# Designing a nanobody against a YdhG-like protein

The target is a YdhG-like domain-containing protein from the Terrabacteria group.

Target sequence: MMAAPASVEEYLVALPERQRVALGMLRKTIKAAAPGVTEAISYGMPAFKLNGRFLVSYAAFRNHCSLFPASEAVREALGEELKPYFTGKGTIRFSADEPLPGALVKRIVQVRIEEIAARSRR

Starting nanobody, numbered sequentially: QVQLVESGGGLVQAGGSLRLSCAASGRFFYQYAMGWFRQAPGKEREFVAAINMDGGSTYYADSVKGRFTISRDNAKNTVYLQMNSLKPEDTAVYYCAARDPFYDDYSSTSAVDYWGQGTQVTVSS

Modelled complex:
Amino acid sequence: MMAAPASVEEYLVALPERQRVALGMLRKTIKAAAPGVTEAISYGMPAFKLNGRFLVSYAAFRNHCSLFPASEAVREALGEELKPYFTGKGTIRFSADEPLPGALVKRIVQVRIEEIAARSRR
Amino acid sequence: QVQLVESGGGLVQAGGSLRLSCAASGRFFYQYAMGWFRQAPGKEREFVAAINMDGGSTYYADSVKGRFTISRDNAKNTVYLQMNSLKPEDTAVYYCAARDPFYDDYSSTSAVDYWGQGTQVTVSS
């Protein structure tokens, strides 16, 4: 019987090489775009939190990788640029062989930061 | 990777019950929604039931609602299908499936990353 990964490092090391490389690059890009972010495992998947609030999460599946959430704010801000990756349920789907462009990831993260900040002003 | 092994199939009389189990291995089990599909001879594989990652939401094909119950025990890496009031029409090979939880169509085989080997259920009249 196997437990869920205890850390993001443990999750990534268990992946096939192509997915490990792709998600490792994604992880680095998110960290660079969101100074002060912390990492955890949620539902067995890597998650980033900012100021105690959920920022983004990502995972590898057999034939693709996913980044989430594609919140309404994210979809509105990115529009057509996001459309090739959006699956209709608030996730952004990509292949390990065709990773999300870093600039797109940075914009997604920035929109999420602004979303979190707007909620905190209540 | 996830490996799935079904058990609990067999021969049962109409009106009877069976409980199927699906033992999962691999540390990625927790990120998957799980489901059961079935395939009768000469037919396409069809959706039976699905359950989300934490067991909070369940979904059933109309033909099994009220008779079948899906559940999961994440501490044991196991998914169950309790089948009550069995009918000859339930005769099929039953497959456990690990599926992308973010795919909208729970009945789609396209969302399934891993299949079990199947277990035969035969319901005699």

All structures and outcomes here are computed predictions, untested by experiment.

## Trial 1: F102→Y, Y103→H, D113→F

Problem: Are these three CDR3 replacements an upgrade?

Solution: No, a large predicted downgrade. In the starting design, our baseline, F102 rests against the target's F61, F68 and T91, Y103 grazes its R93, and D113 hydrogen-bonds with its R62. The variant has no reliable modelled placement, and no single replacement can be blamed.

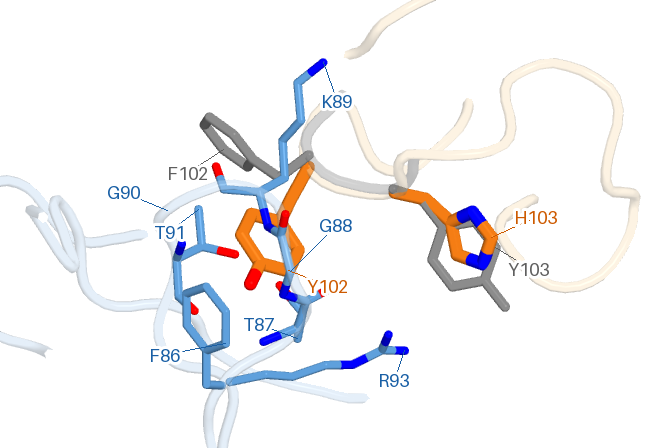
F102→Y and Y103→H overlaid on the baseline pose near target K89, T91 and R93, with old side chains gray, new ones orange and target residues blue. Dashes in these pictures mark polar contacts in a single prediction; the text follows the consensus of the predictions, so the two can differ.

## Trial 2: Y103→F, D113→T

Problem: Do Y103→F and D113→T upgrade binding over the baseline?

Solution: No, predicted binding is far worse. Position 103 loses a hydroxyl, and 113 loses its negative charge beside the target's R62. Either could matter, but the variant's position on the target is too uncertain to tell.

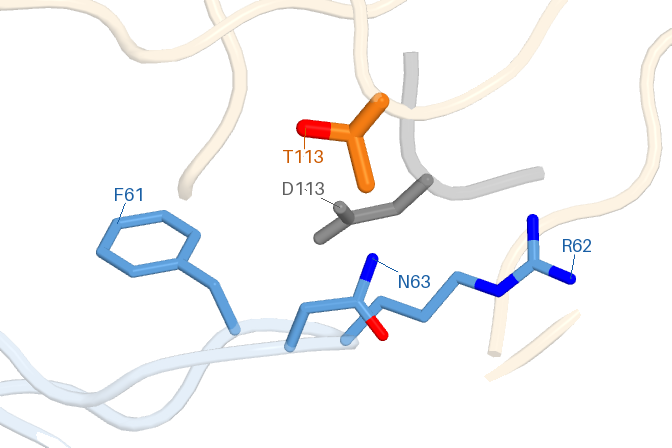
D113→T beside target F61, R62 and N63.

## Trial 3: Y32→L

Problem: Does Y32→L in CDR1 leave binding intact?

Solution: No, it is predicted to impair binding severely. Y32 lies against the target's F61, and with leucine no dependable complex emerges. Hydrophobicity alone seems insufficient: tyrosine's flat ring may fit F61 or support the neighbouring binder loops.

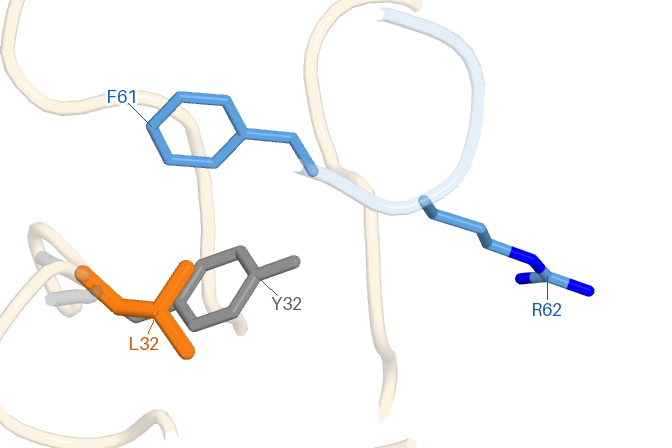
Y32→L beside target F61 and R62.

## Trial 4: R27→M, Y32→V, F102→E

Problem: Is this trio an upgrade?

Solution: No, a steep predicted downgrade, with no convincing binding arrangement. Methionine cannot keep R27's salt bridge to the target's E10, valine removes the ring at 32, and glutamate brings charge to where F102 meets the target's F61 and F68. Each is a plausible cause.

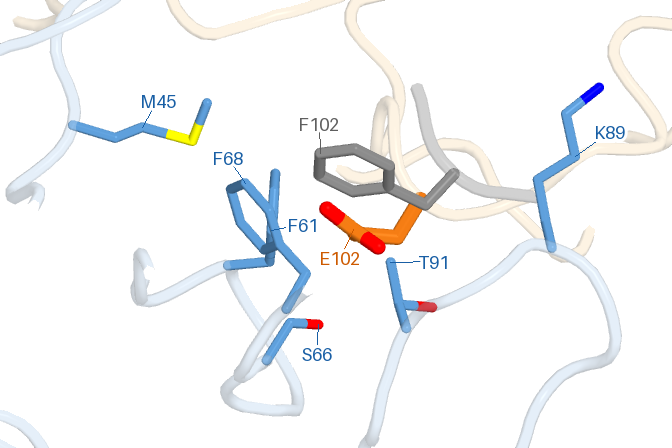
F102→E overlaid on the baseline pose near target M45, F61, F68 and T91.

## Trial 5: Y30→I

Problem: Is Y30→I in CDR1 an upgrade over the baseline for binding?

Solution: Yes, it's a predicted upgrade and becomes the baseline. Y30 hydrogen-bonds to the backbone of the target's M2 and leans on its A3 and A4. I30 only brushes target A4, Y43 and G44, and the binder's framework N77 also loses its hydrogen bond to M2. The contacts don't explain the gain, though they suggest these bonds to the target's N-terminus are dispensable.

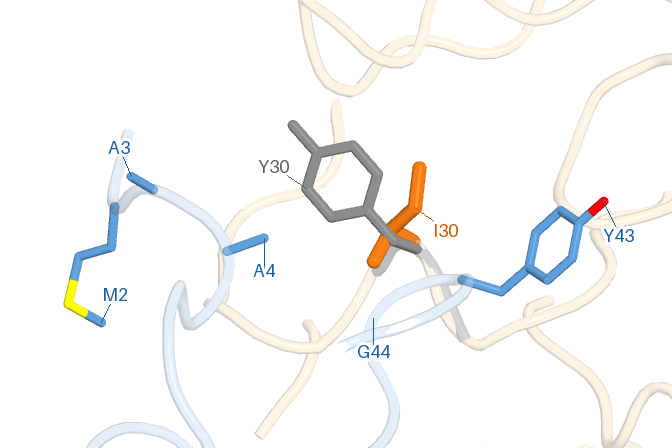
Y30→I among target M2, A3, A4, Y43 and G44.

## Trial 6: Q31→N, Y32→L

Problem: Does this CDR1 pair leave binding intact?

Solution: No, predicted binding suffers badly, and the placement becomes unreliable. Q31 hydrogen-bonds to the target's Y11 and A60 backbone while touching its M45 and F61. The shorter asparagine may not reach, but Y32→L was already very damaging alone, so Q31→N cannot be judged.

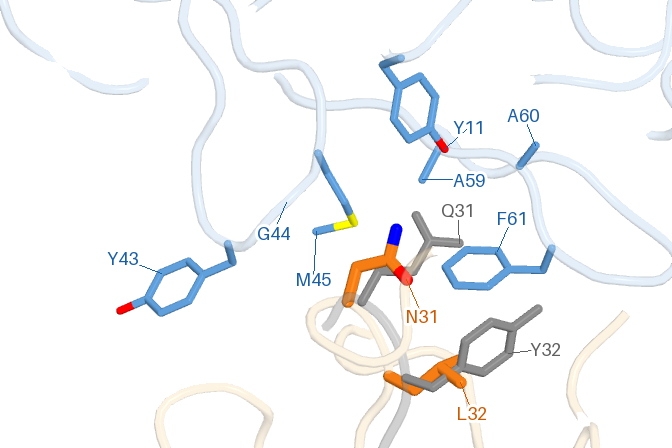
Q31→N and Y32→L near target Y11, M45, A60 and F61.

## Trial 7: F28→I, D54→T

Problem: Are F28→I in CDR1 and D54→T in CDR2 an upgrade?

Solution: No, a predicted downgrade. F28 covers the target's Y11, A14 and L15, whereas isoleucine reaches only Y11, although the binder's R27 picks up A14. T54 keeps the aspartate's contact with target Y43. Reduced hydrophobic coverage at 28 is the likelier cause, but it is not tested alone.

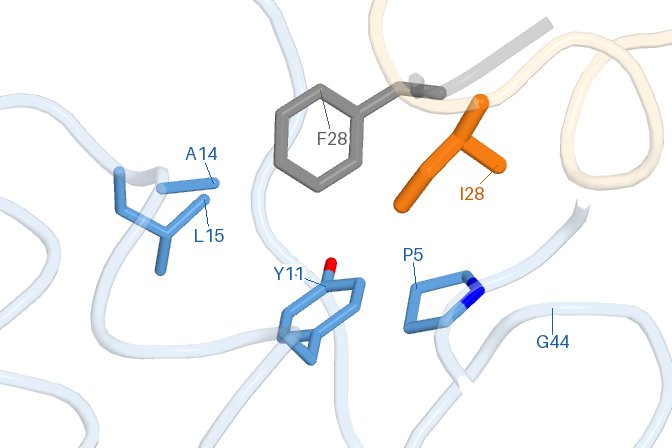
F28→I near target Y11, A14 and L15.

## Trial 8: Y32→R

Problem: Does Y32→R upgrade binding over the baseline?

Solution: No, it's a major predicted downgrade, leaving no trustworthy complex. A flexible, charged chain replaces the ring against the target's F61. Since leucine also fares badly, losing tyrosine probably matters more than gaining charge.

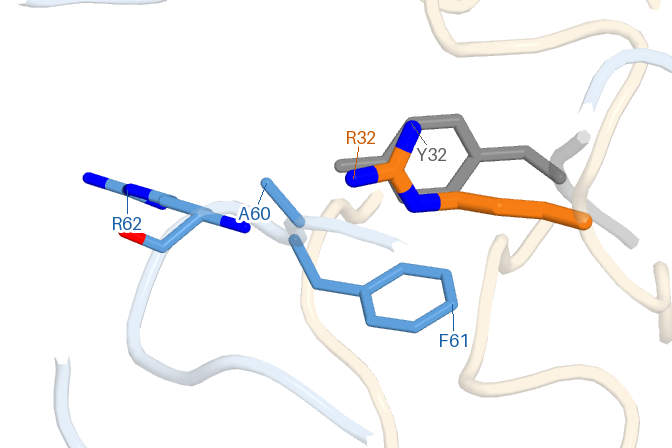
Y32→R beside target A60, F61 and R62.

## Trial 9: I30→V, Y32→M, Y114→F

Problem: Do these replacements leave binding intact?

Solution: No, they sharply impair predicted binding, and no clear placement remains. Valine trims the lightly engaged I30, and phenylalanine strips the hydroxyl from CDR3's Y114, which sits against the target's R62. Given the earlier trials, losing Y32's ring beside target F61 is the main suspect.

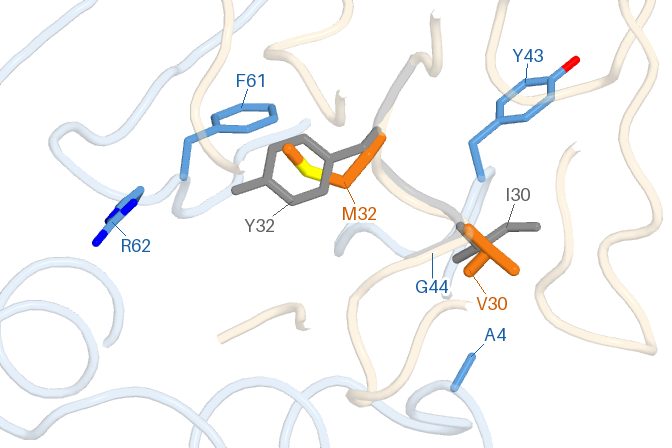
I30→V and Y32→M overlaid on the baseline pose near target Y43, G44 and F61.

## Trial 10: G26→Y, A111→L

Problem: Are G26→Y in CDR1 and A111→L in CDR3 an upgrade?

Solution: Yes, a predicted upgrade, and both join the baseline. Position 26 only grazes the target's M2 before and after, and 111 makes no lasting target contact either way. Nearby, the binder's R27 gains contact with target A14, F28 with P5, and I30 with G44. CDR1 may be settling more snugly, through either replacement or both.

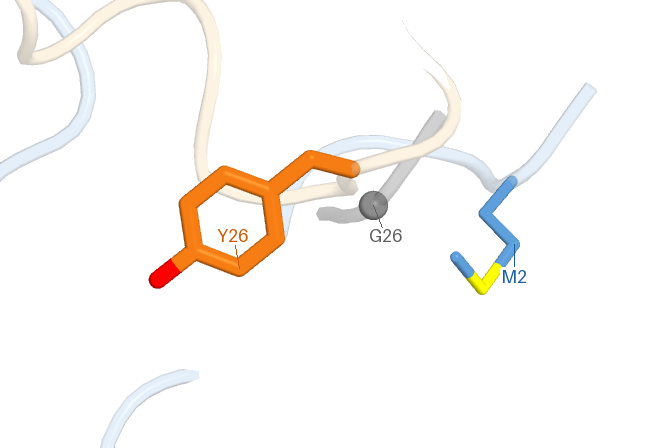
G26→Y near target M2.

## Trial 11: P101→F, F102→Y

Problem: Is this CDR3 pair an upgrade over the baseline for binding?

Solution: No, predicted binding drops steeply, with no credible docking arrangement. P101 touches the target's F61, and F102 nestles among its M45, F61, F68 and T91. Removing proline may loosen the loop, while tyrosine's hydroxyl may suit that largely nonpolar patch poorly.

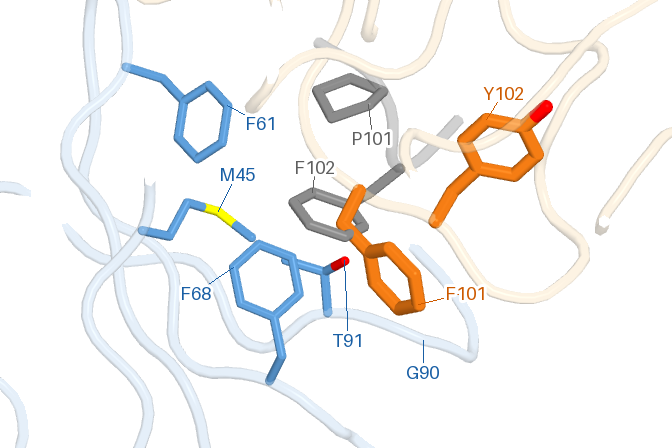
P101→F and F102→Y near target M45, F61, F68 and T91.

## Trial 12: Y26→D, F28→L, I30→V

Problem: Do these CDR1 replacements leave binding intact?

Solution: No, predicted binding is greatly impaired. D26 loses the faint contact with target M2. L28 keeps target P5 and Y11 but gives up A14 and L15, V30 keeps target Y43 but loses G44, and the binder's R27 leaves A14. Together, the smaller side chains seem to cover too little surface.

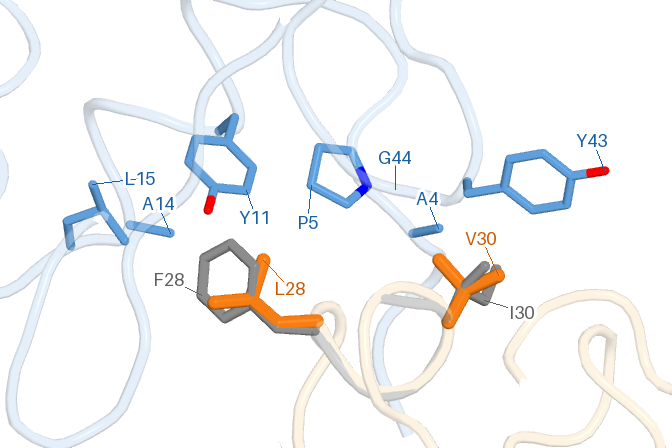
F28→L and I30→V near target Y11, A14, L15, Y43 and G44.

## Trial 13: D104→F

Problem: Is D104→F in CDR3 an upgrade?

Solution: No, more of a predicted sidegrade, so D104 stays. Aspartate touches the target's K89 and forms a salt bridge with it, while phenylalanine keeps only the packing. Either the bridge contributes little, or a ring against lysine's hydrocarbon chain compensates.

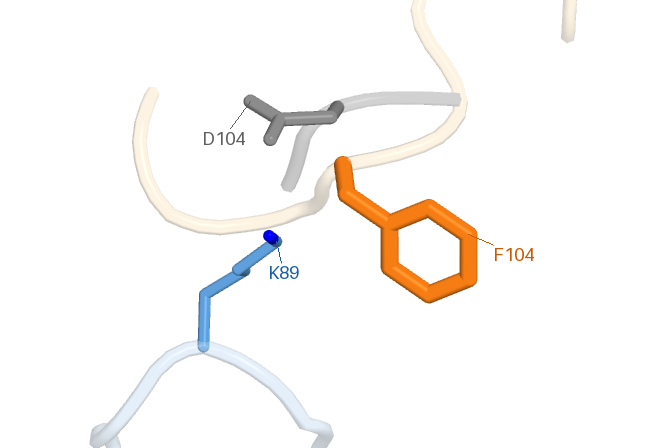
D104→F beside target K89.

## Trial 14: Y26→N, D100→E, D113→E

Problem: Do these replacements upgrade binding over the baseline?

Solution: Yes, it's a predicted upgrade, and all three are kept. In CDR3, D100 touches and hydrogen-bonds to the target's H64. The longer E100 keeps that and adds packing with target F61, a hydrogen bond to S66 and a salt bridge to R93. E113 retains the hydrogen bonds with target R62 and also reaches F61. Meanwhile, N26 has no steady target contact, and the binder's F102 loses target F61 and T91. The extra reach of the acids plausibly explains the gain, though no replacement is isolated.

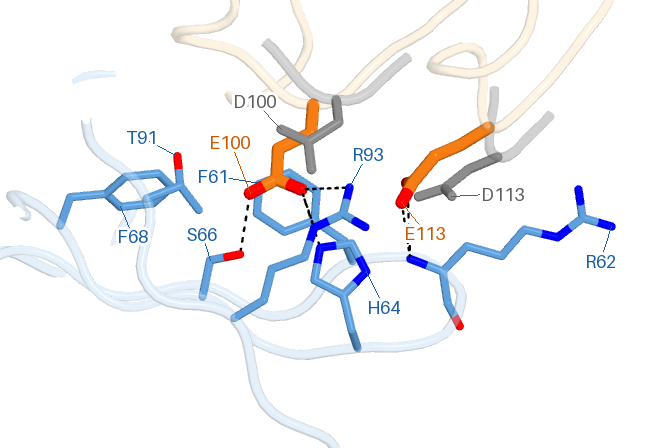
D100→E and D113→E near target F61, R62, H64, S66 and R93.

## Trial 15: Y32→A, Y103→F

Problem: Does this pair leave binding intact?

Solution: No, predicted binding is heavily impaired and the placement is uncertain, so the baseline stands. Alanine removes the ring against the target's F61, and phenylalanine cannot make the side-chain hydrogen bond that Y103 now offers to target T87. Losing Y32 may be enough by itself.

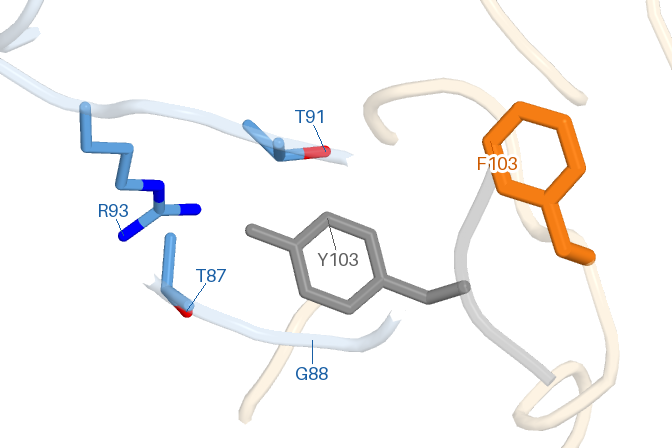
Y103→F overlaid on the baseline pose near target T87, G88, T91 and R93.

## The final design

The best design is that of trial 14, carrying G26→N, Y30→I, D100→E, A111→L and D113→E. Its predicted binding is far better than the starting design's, and its interface is modelled with confidence.

Final sequence: QVQLVESGGGLVQAGGSLRLSCAASNRFFIQYAMGWFRQAPGKEREFVAAINMDGGSTYYADSVKGRFTISRDNAKNTVYLQMNSLKPEDTAVYYCAAREPFYDDYSSTSLVEYWGQGTQVTVSS

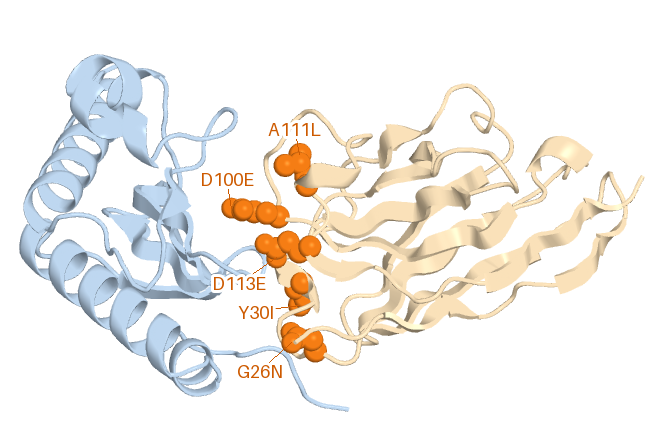
The final complex, with the target pale blue, the binder pale orange and side chains that differ from the start as orange spheres.

## What this target wants

The predictions favor a binder that surrounds the target's F61, here with Q31, Y32, E100, P101 and E113. Tyrosine at binder position 32 is the clearest preference: every variant without it fares far worse, including two single replacements.

In CDR1, they favor a large aromatic at 28 to cover target P5, Y11, A14 and L15, and isoleucine over tyrosine at 30, beside target Y43 and G44. R27 pairs with target E10, and Q31 hydrogen-bonds to target Y11 and A60, though neither is tested alone.

In CDR3, they favor long acidic side chains: E100 toward target H64, S66 and R93, and E113 along target R62. F102 supplies a nonpolar ring for target M45 and F68. Binder position 104 accepts either an acid or a ring.

The predictions argue against replacing Y32 and, less firmly because the replacements come in groups, against shrinking F28, altering P101, F102 or Y103, or removing the acid at 113.